Interviewer: A tryptophan sits on a strand at this site, beside helices bearing a tyrosine and several histidines. The target is a bacterial ankyrin repeat domain-containing protein: MSESLNAELVKDFVYHAHADLEKIKELLEKDPGLLNASWNWGNGDWETALGAAAHMGKRDIALFLLEKGARIDIFAAAMLGKLEIVKAIIEDDPEKIHIGPHTIPLIAHAKAGGEESLQVVRFLETFQR

The starting design, our first baseline, is a 67-residue minibinder: RTITIRIPGESPEQAMPQISRVFMRILLAREAVLLRQDMTMTPNPDGTVDQRLRMEFDDGTVYELEA

Backbone model:
């Protein structure tokens, strides 16, 4: 392991994870090490490709990354409508409802998932009471 | 029913986090359900990239974020 990841490739991967599945496929073929890499947008604003897809509601990109072995987190689970995962994590540690990258709330990630994630939205609304 | 919001940014990389923040703030502020969203990125010959996020809600409201 004598070579580090190319910073420009990491930036491109995370940037395109917001919108462009085909570019994500292309970049991952070039360098499989990009899968869980984080990019610093500045001031400690670190983001992975899965994180980008999650808060942009890009279901197809998030599912592709998970299929390739990306580590799921509560934000991706919320966006994807995975109620049982979200529920288990929040019931185990209720403080995780307040944890969010970029200070973006968990419920906003669920809302980004649209109709398929409404059950997660409703769960989070009742828990916040 | 179409609301257009211009997003500042000197580069695609600077604009994308701002698009994301506005997107999320709209989601937090609205009770309506997001039905569709579509992000397009169009490269220009001068090296800039036009970025547009379209959001359609079940109450018929459309937002277009442009950078």
């Amino acid at each position: 392991m004598s070579e580090s990841l190319n910073a420009e490739l990491v930036k491109d991967f995370v940037y395109h994870a917001h919108a462009d599945l085909e570019k994500i496929k292309e970049l991952l073929e070039k360098d499989p090490g990009l899968l869980n890499a984080s990019w610093n947008w500045g001031n400690g604003d670190w983001e992975t490709a899965l994180g980008a897809a999650a808060h942009m509601g890009k279901r197809d990109i998030a599912l592709f990354l998970l299929e390739k072995g990306a580590r799921i987190d509560i934000f991706a689970a919320a966006m994807l409508g995975k109620l049982e995962i979200v529920k288990a994590i929040i019931e185990d540690d209720p403080e995780k409802i307040h944890i969010g990258p970029h200070t973006i709330p968990l419920i906003a990630h669920a809302k980004a998932g649209g109709e398929e994630s409404l059950q997660v939205v409703r769960f989070l609304e009742t828990f916040q009471r | 029913r179409t609301i257009t919001i211009r997003i500042p940014g000197e580069s695609p990389e600077q604009a994308m986090p701002q698009i994301s923040r506005v997107f999320m703030r709209i989601l937090l502020a609205r009770e309506a359900v997001l039905l569709r969203q579509d992000m397009t990125m169009t490269p220009n010959p001068d090296g800039t990239v036009d970025q547009r996020l379209r959001m359609e809600f079940d109450d018929g409201t459309v937002y277009e974020l442009e950078a």

How is a mutation in the binder judged?

Designer: Structures and outcomes alike come from computed models of the complex, with nothing measured.

Interviewer: Imagine a binder that differs from the baseline only by Ile3Arg and Val62Ile. How does its affinity compare?

Designer: Predicted affinity is roughly unchanged, so the baseline stays. Both positions lie on binder strands and make no lasting contact with the target before or after, which probably explains the indifference.

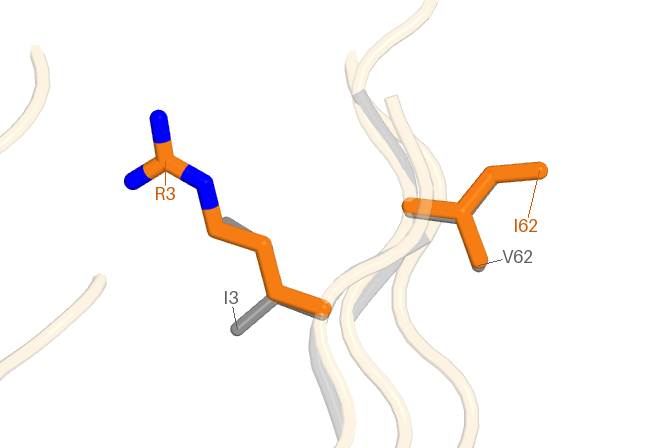
Ile3Arg and Val62Ile, with old side chains gray and new ones orange; target residues, blue in close-ups, are too distant to appear. The close-ups each come from a single predicted structure, whose polar contacts are dashed; the text follows the consensus of the predictions, so the two can differ.

Interviewer: Tighter or looser binding after Val33Leu and Gln37Met?

Designer: Looser, in the prediction. In the binder's loop, Leu33 keeps target Glu115 but trades target Leu118 for Gly114. On the second strand, Met37 rests against target Met56 and Lys58, giving up the glutamine's hydrogen bonds to the target backbone at Met56 and Gly57. Either change could be responsible.

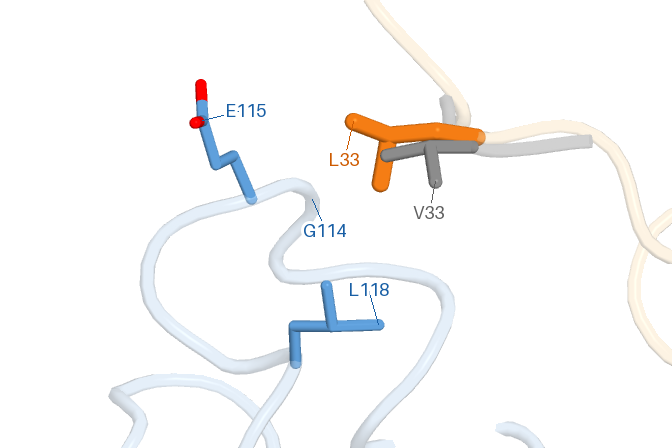
Val33Leu beside target Gly114, Glu115 and Leu118.

Interviewer: If Met16Glu and Leu35Arg go in, is the complex more or less stable?

Designer: About equally stable as modelled, and neither is kept. Position 16, on the binder's helix, moves from target Tyr15 and His18 to Trp41, that strand tryptophan, and His102. Binder Arg35 forms a salt bridge with target Glu115, while binder Glu13 loses its own with target Lys11. Gains and losses may cancel.

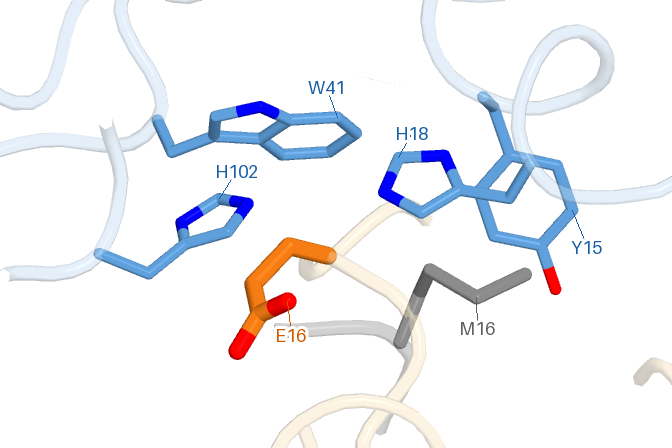
Met16Glu among target Tyr15, His18, Trp41 and His102.

Interviewer: How does affinity compare with Glu13Leu and Leu27Trp?

Designer: It is predicted to be lower. Both are helix positions. Leu13 has no charge to pair with target Lys11. Trp27 loses the leucine's backbone hydrogen bond to target Lys111 and reaches target Met56 and Gly57. The binder shifts on the site, perhaps to accommodate the large ring.

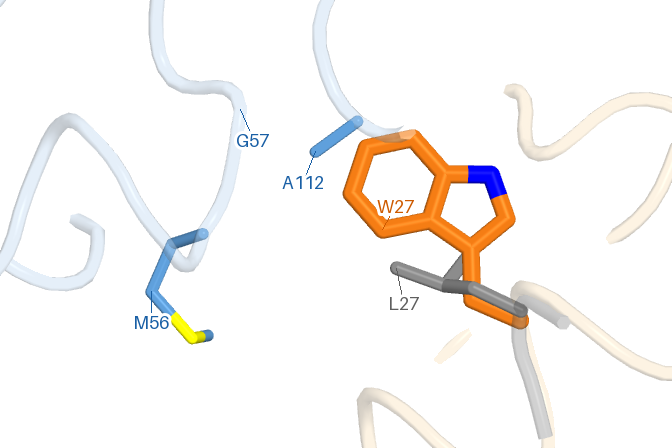
Leu27Trp near target Met56, Gly57 and Ala112, with the old binder laid onto the new pose.

Interviewer: Tighter or looser with Ser20Tyr and Leu27Glu?

Designer: Far looser, by prediction, and the binder has no reliable placement. In the baseline, its small Ser20 hydrogen-bonds to target His55, and its Leu27 lies against target Lys111 and Ala112. Tyrosine may crowd the first spot, and a charge may suit the second poorly.

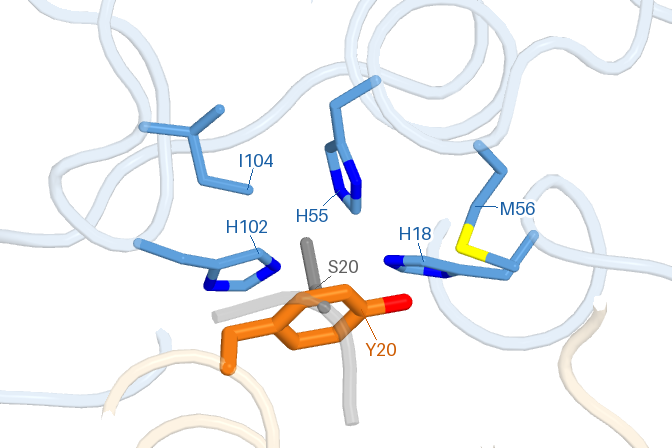
Ser20Tyr with target His18, His55, Met56, His102 and Ile104.

Interviewer: Do Met24Arg and Leu27Tyr make the complex more or less stable?

Designer: Much less stable, the models suggest, with no trustworthy arrangement to inspect. Binder Met24 normally nestles among target His55, Ile104, Ala108 and His109. Burying arginine's charge there is plausibly costly, though the bulkier Tyr27 may contribute.

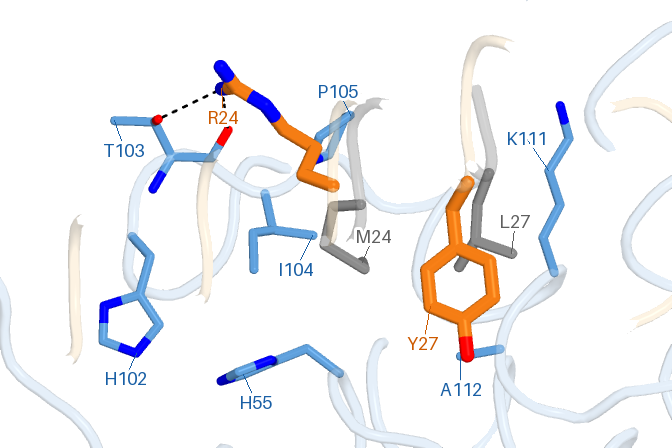
Met24Arg and Leu27Tyr with target residues including His55, Ile104, Lys111 and Ala112.

Interviewer: Picture the baseline with Gln37Val and Gln51Leu. What happens to affinity?

Designer: Predicted affinity rises, and this becomes the baseline. Both strand glutamines give up hydrogen bonds: Val37 now leans on target Met56, and Leu51 only grazes target Tyr15. Meanwhile binder Gln14 gains a hydrogen bond to the backbone of target Trp41, and binder Met16 and Pro17 reach target Trp41 and His102, respectively. Polar groups must shed water to bond at an interface, so the glutamines' bonds may be worth little.

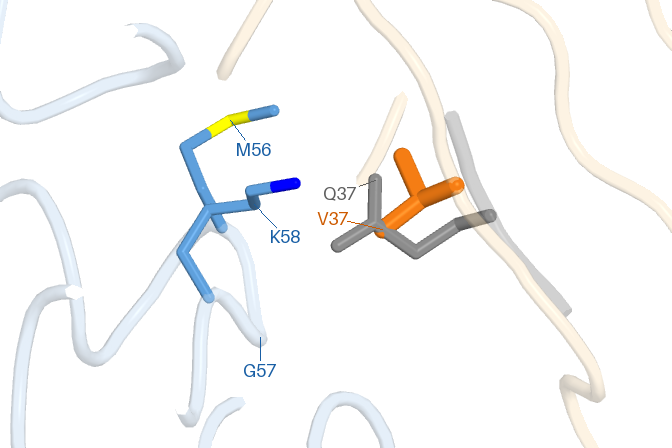
Gln37Val beside target Met56, Gly57 and Lys58.

Interviewer: Is binding tighter or looser after Val33Ile and Val37Pro?

Designer: It is predicted to be far looser. Ile33 holds target Glu115 and Leu118 but loses Gly114, and Pro37 slips from target Met56 to Gly57. Proline lacks the backbone hydrogen that strands use for pairing, making it the likelier cause, though the two aren't separated.

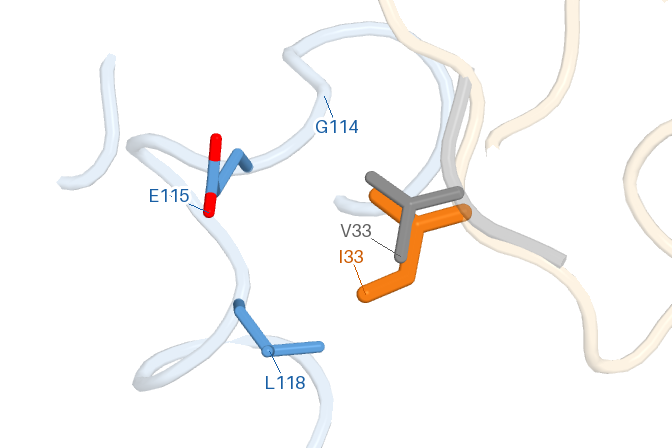
Val33Ile beside target Gly114, Glu115 and Leu118.

Interviewer: More or less stable with Met16Gly and Leu51Glu?

Designer: Far less stable, as computed. Binder Met16 spans target Tyr15, His18 and Trp41, whereas glycine scarcely reaches Tyr15 and tends to loosen helices. Glu51 gains a hydrogen bond to that tyrosine, but the pair loses ground regardless.

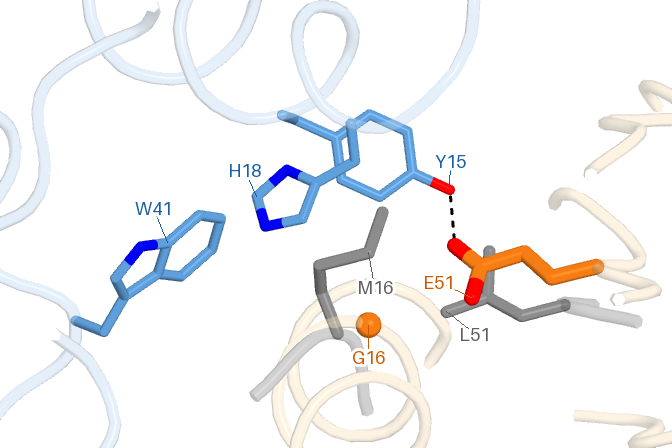
Met16Gly and Leu51Glu with target Tyr15, His18 and Trp41.

Interviewer: Suppose the only differences are Ser20Asn and Met41Arg. Where does affinity go?

Designer: Far lower in the prediction, which finds no convincing way to seat the binder. In the baseline, its Ser20 brushes target residues including His18 and His55, and its second-strand Met41 lies on target Tyr15 and His16. Extra bulk at the first or charge at the second could spoil the fit.

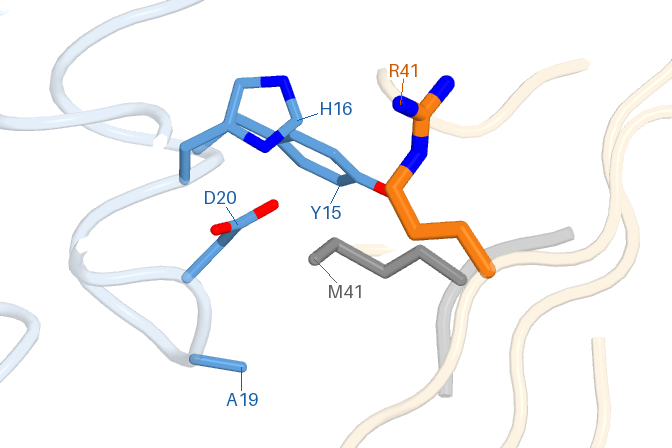
Met41Arg near target Tyr15, His16, Ala19 and Asp20.

Interviewer: Tighter or looser after Met16Ala and Met41Gln?

Designer: Much looser, as modelled. Ala16 makes no sustained contact, and neighboring binder Pro17 comes away from target Trp41 and His102. Gln41 hydrogen-bonds to target Tyr15 but leaves His16. A new hydrogen bond again seems a poor exchange for methionine packing on aromatic rings.

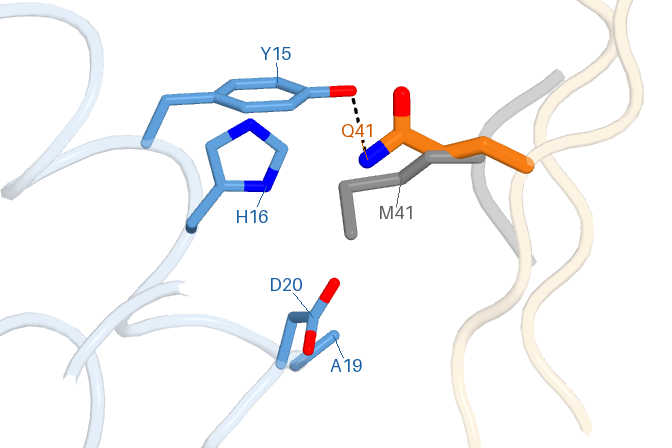
Met41Gln near target Tyr15, His16, Ala19 and Asp20.

Interviewer: If Met16Leu and Leu28His go in, what happens to stability?

Designer: The complex is expected to be less stable. Leu16 keeps the methionine's aromatic partners. Further along the helix, His28 keeps target Pro105 and adds a backbone hydrogen bond to target Lys111, but loses target Ala108. That nonpolar patch may prefer leucine, although a subtler misfit at binder position 16 is possible.

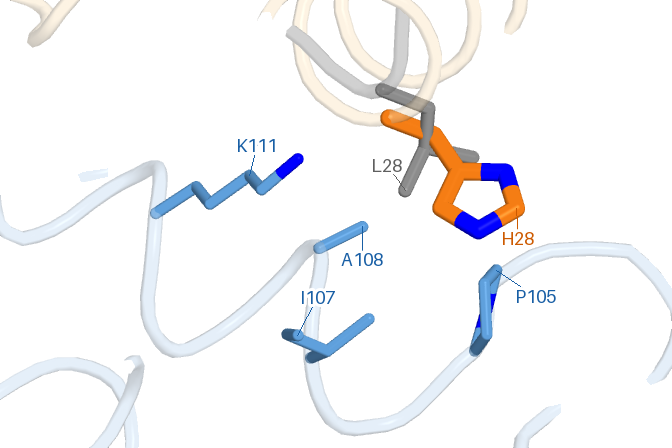
Leu28His with target Pro105, Ile107, Ala108 and Lys111.

Interviewer: How does a version with Arg30Lys and Leu51Phe compare in affinity?

Designer: Its predicted affinity is far lower. In the binder's loop, Arg30 makes a backbone hydrogen bond to target Lys111, which Lys30 hardly meets. Phe51 settles against target Tyr15, yet binder Pro17 and Arg21 both lose target His102. These contacts don't fully explain so large a drop.

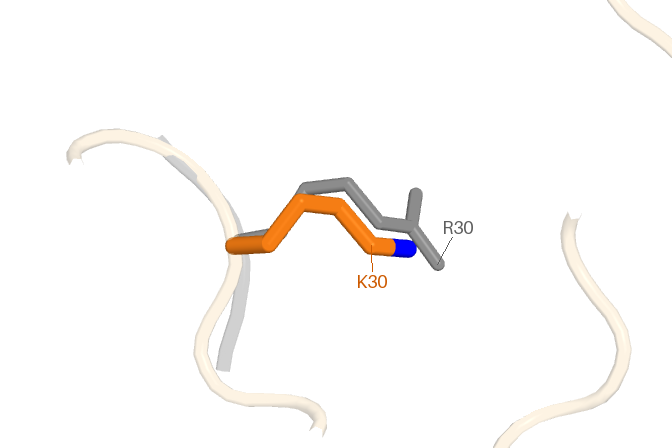
Arg30Lys, with no target residue near enough to draw.

Interviewer: Tighter or looser with Pro17Lys and Leu34Trp?

Designer: Far looser, the prediction says. Lys17 gains a salt bridge with target Asp45 while losing target His102, and loop residue Trp34 hydrogen-bonds to the target backbone at Lys111 and Ala112. However, binder Val37 and Leu53 both leave target Met56, so the local gains may come at the expense of the wider fit.

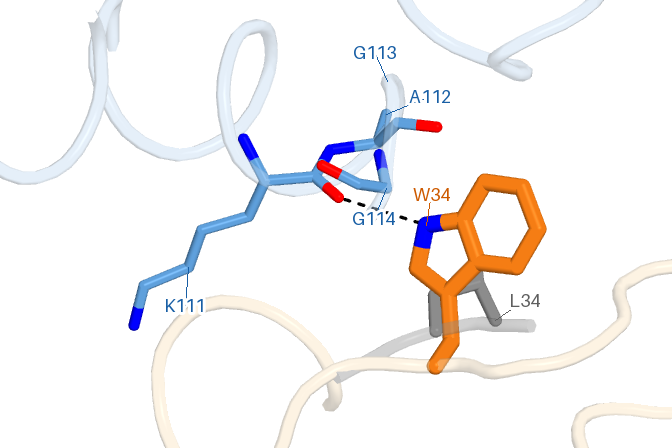
Leu34Trp beside target Lys111, Ala112, Gly113 and Gly114.

Interviewer: Is the complex more or less stable with Phe23Ala and Val33Glu?

Designer: Much less stable, by prediction. On the binder's helix, Phe23 bridges target Met56 and Ala112, and alanine reaches neither. Glu33 retains only a glancing contact with target Leu118, possibly because target Glu115 repels it. Binder Leu27 and Arg30 also lose their backbone hydrogen bonds to target Lys111.

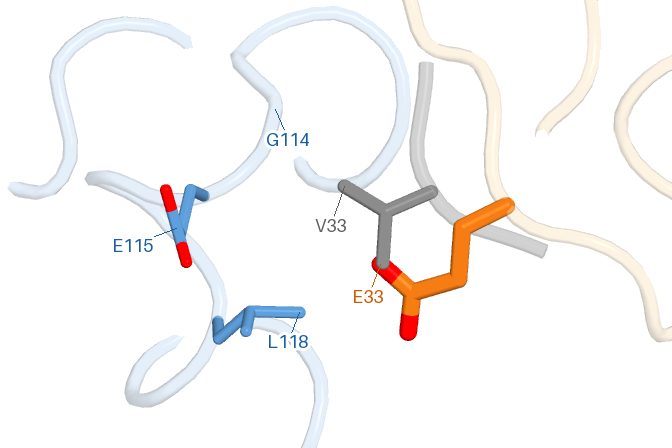
Val33Glu beside target Gly114, Glu115 and Leu118.

Interviewer: Imagine Met16Ile with Leu27Tyr. How does affinity compare?

Designer: Computed affinity is far lower, and the binder's position is too uncertain to read contacts. This echoes the earlier trial containing Leu27Tyr, suggesting that a large ring fits poorly by target Lys111 and Ala112. Branched Ile16 may also follow the target's aromatic rings less well than flexible methionine.

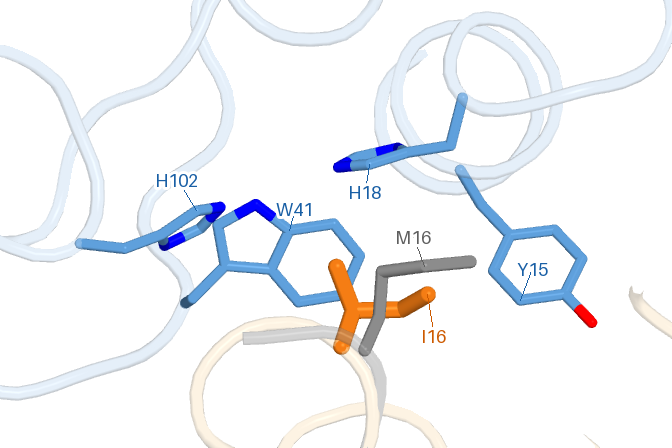
Met16Ile among target Tyr15, His18, Trp41 and His102.

Interviewer: Tighter or looser after Pro17Ile and Val33Thr?

Designer: Tighter in the models, so both join the baseline. Their partners are unchanged: target Trp41 and His102 for Ile17, and target Gly114, Glu115 and Leu118 for Thr33. Nearby, binder Pro12 regains target Tyr15, and binder Glu13 regains packing with target Lys11 and Trp41. Isoleucine may suit the helix better than proline, while threonine keeps valine's shape and adds a hydroxyl at a partly polar spot.

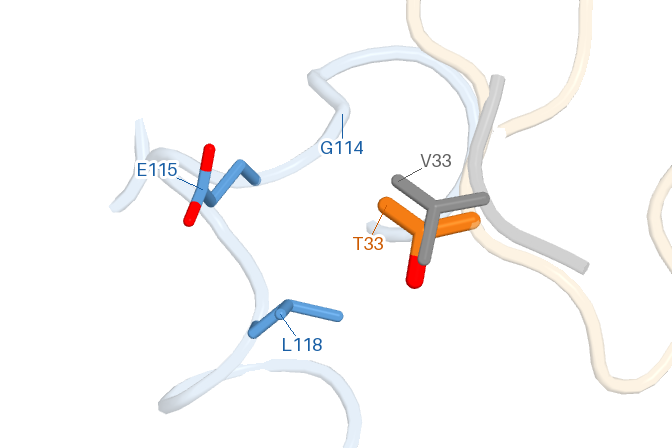
Val33Thr beside target Gly114, Glu115 and Leu118.

Interviewer: If Gly9Ala and Met55Leu go in, is the complex more or less stable?

Designer: More stable, as predicted, and both are kept. Neither the loop position 9 nor the strand position 55 holds a contact with the target, before or after, and binder Phe23 loses target Ala112. The contacts don't explain the gain; an effect on the binder's own fold is one possibility.

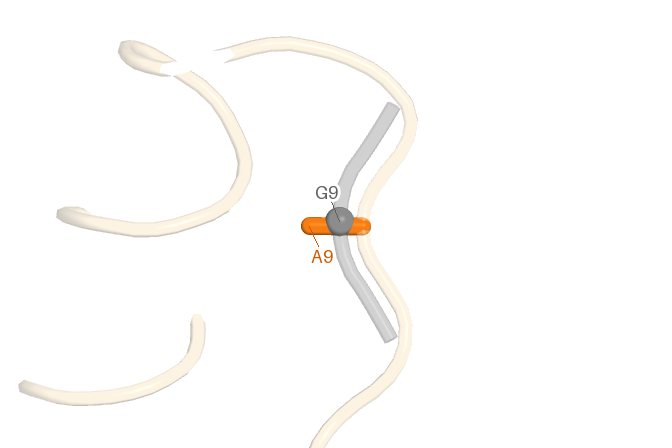
Gly9Ala, with no target residue near enough to draw.

Interviewer: Which design comes out best overall?

Designer: The one carrying Gly9Ala, Pro17Ile, Val33Thr, Gln37Val, Gln51Leu and Met55Leu: RTITIRIPAESPEQAMIQISRVFMRILLAREATLLRVDMTMTPNPDGTVDLRLRLEFDDGTVYELEA

It is predicted to bind far better than the starting design, with a confidently modelled interface.

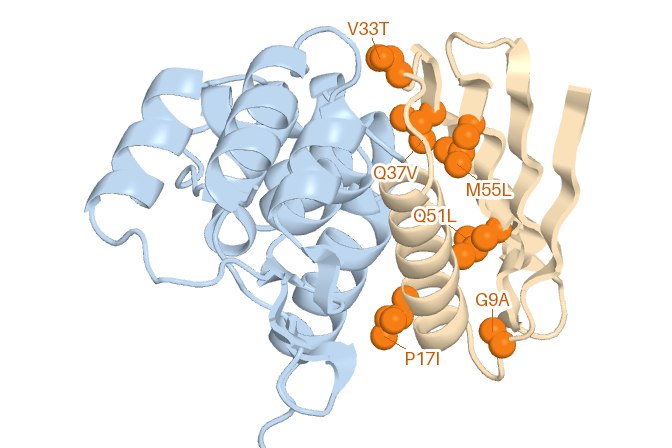
The final complex, with the target pale blue, the binder pale orange and side chains that differ from the start as orange spheres.

Interviewer: What does this target want from a binder?

Designer: The mutations come in pairs, so individual preferences are inferences, but the predictions favor a largely nonpolar helix face. Binder Met16 and Ile17 cover target Tyr15, His18, Trp41 and His102. Binder Phe23 meets target Met56, while binder Met24 and Leu28 cover target Ile104, Pro105 and Ala108. Binder Leu27 fits against target Lys111 and Ala112. Polar support comes from binder Glu13, pairing with target Lys11, and binder Arg21, bonding to the backbone of target His102.

From the binder's strands, they favor nonpolar Met39, Met41 and Leu53 over target Tyr15, Ala19 and Met56, with valine at binder position 37 and leucine at 51. In the binder's loop, they favor compact, uncharged Thr33 near target Glu115 and Leu34 on target Ala112.

They disfavor designs with large rings at binder position 27, charges at 24, 27, 33 or 41, extra bulk at 20, tiny side chains at 16 or 23, or proline at 37. They also weigh against trading broad nonpolar packing for an extra hydrogen bond or salt bridge.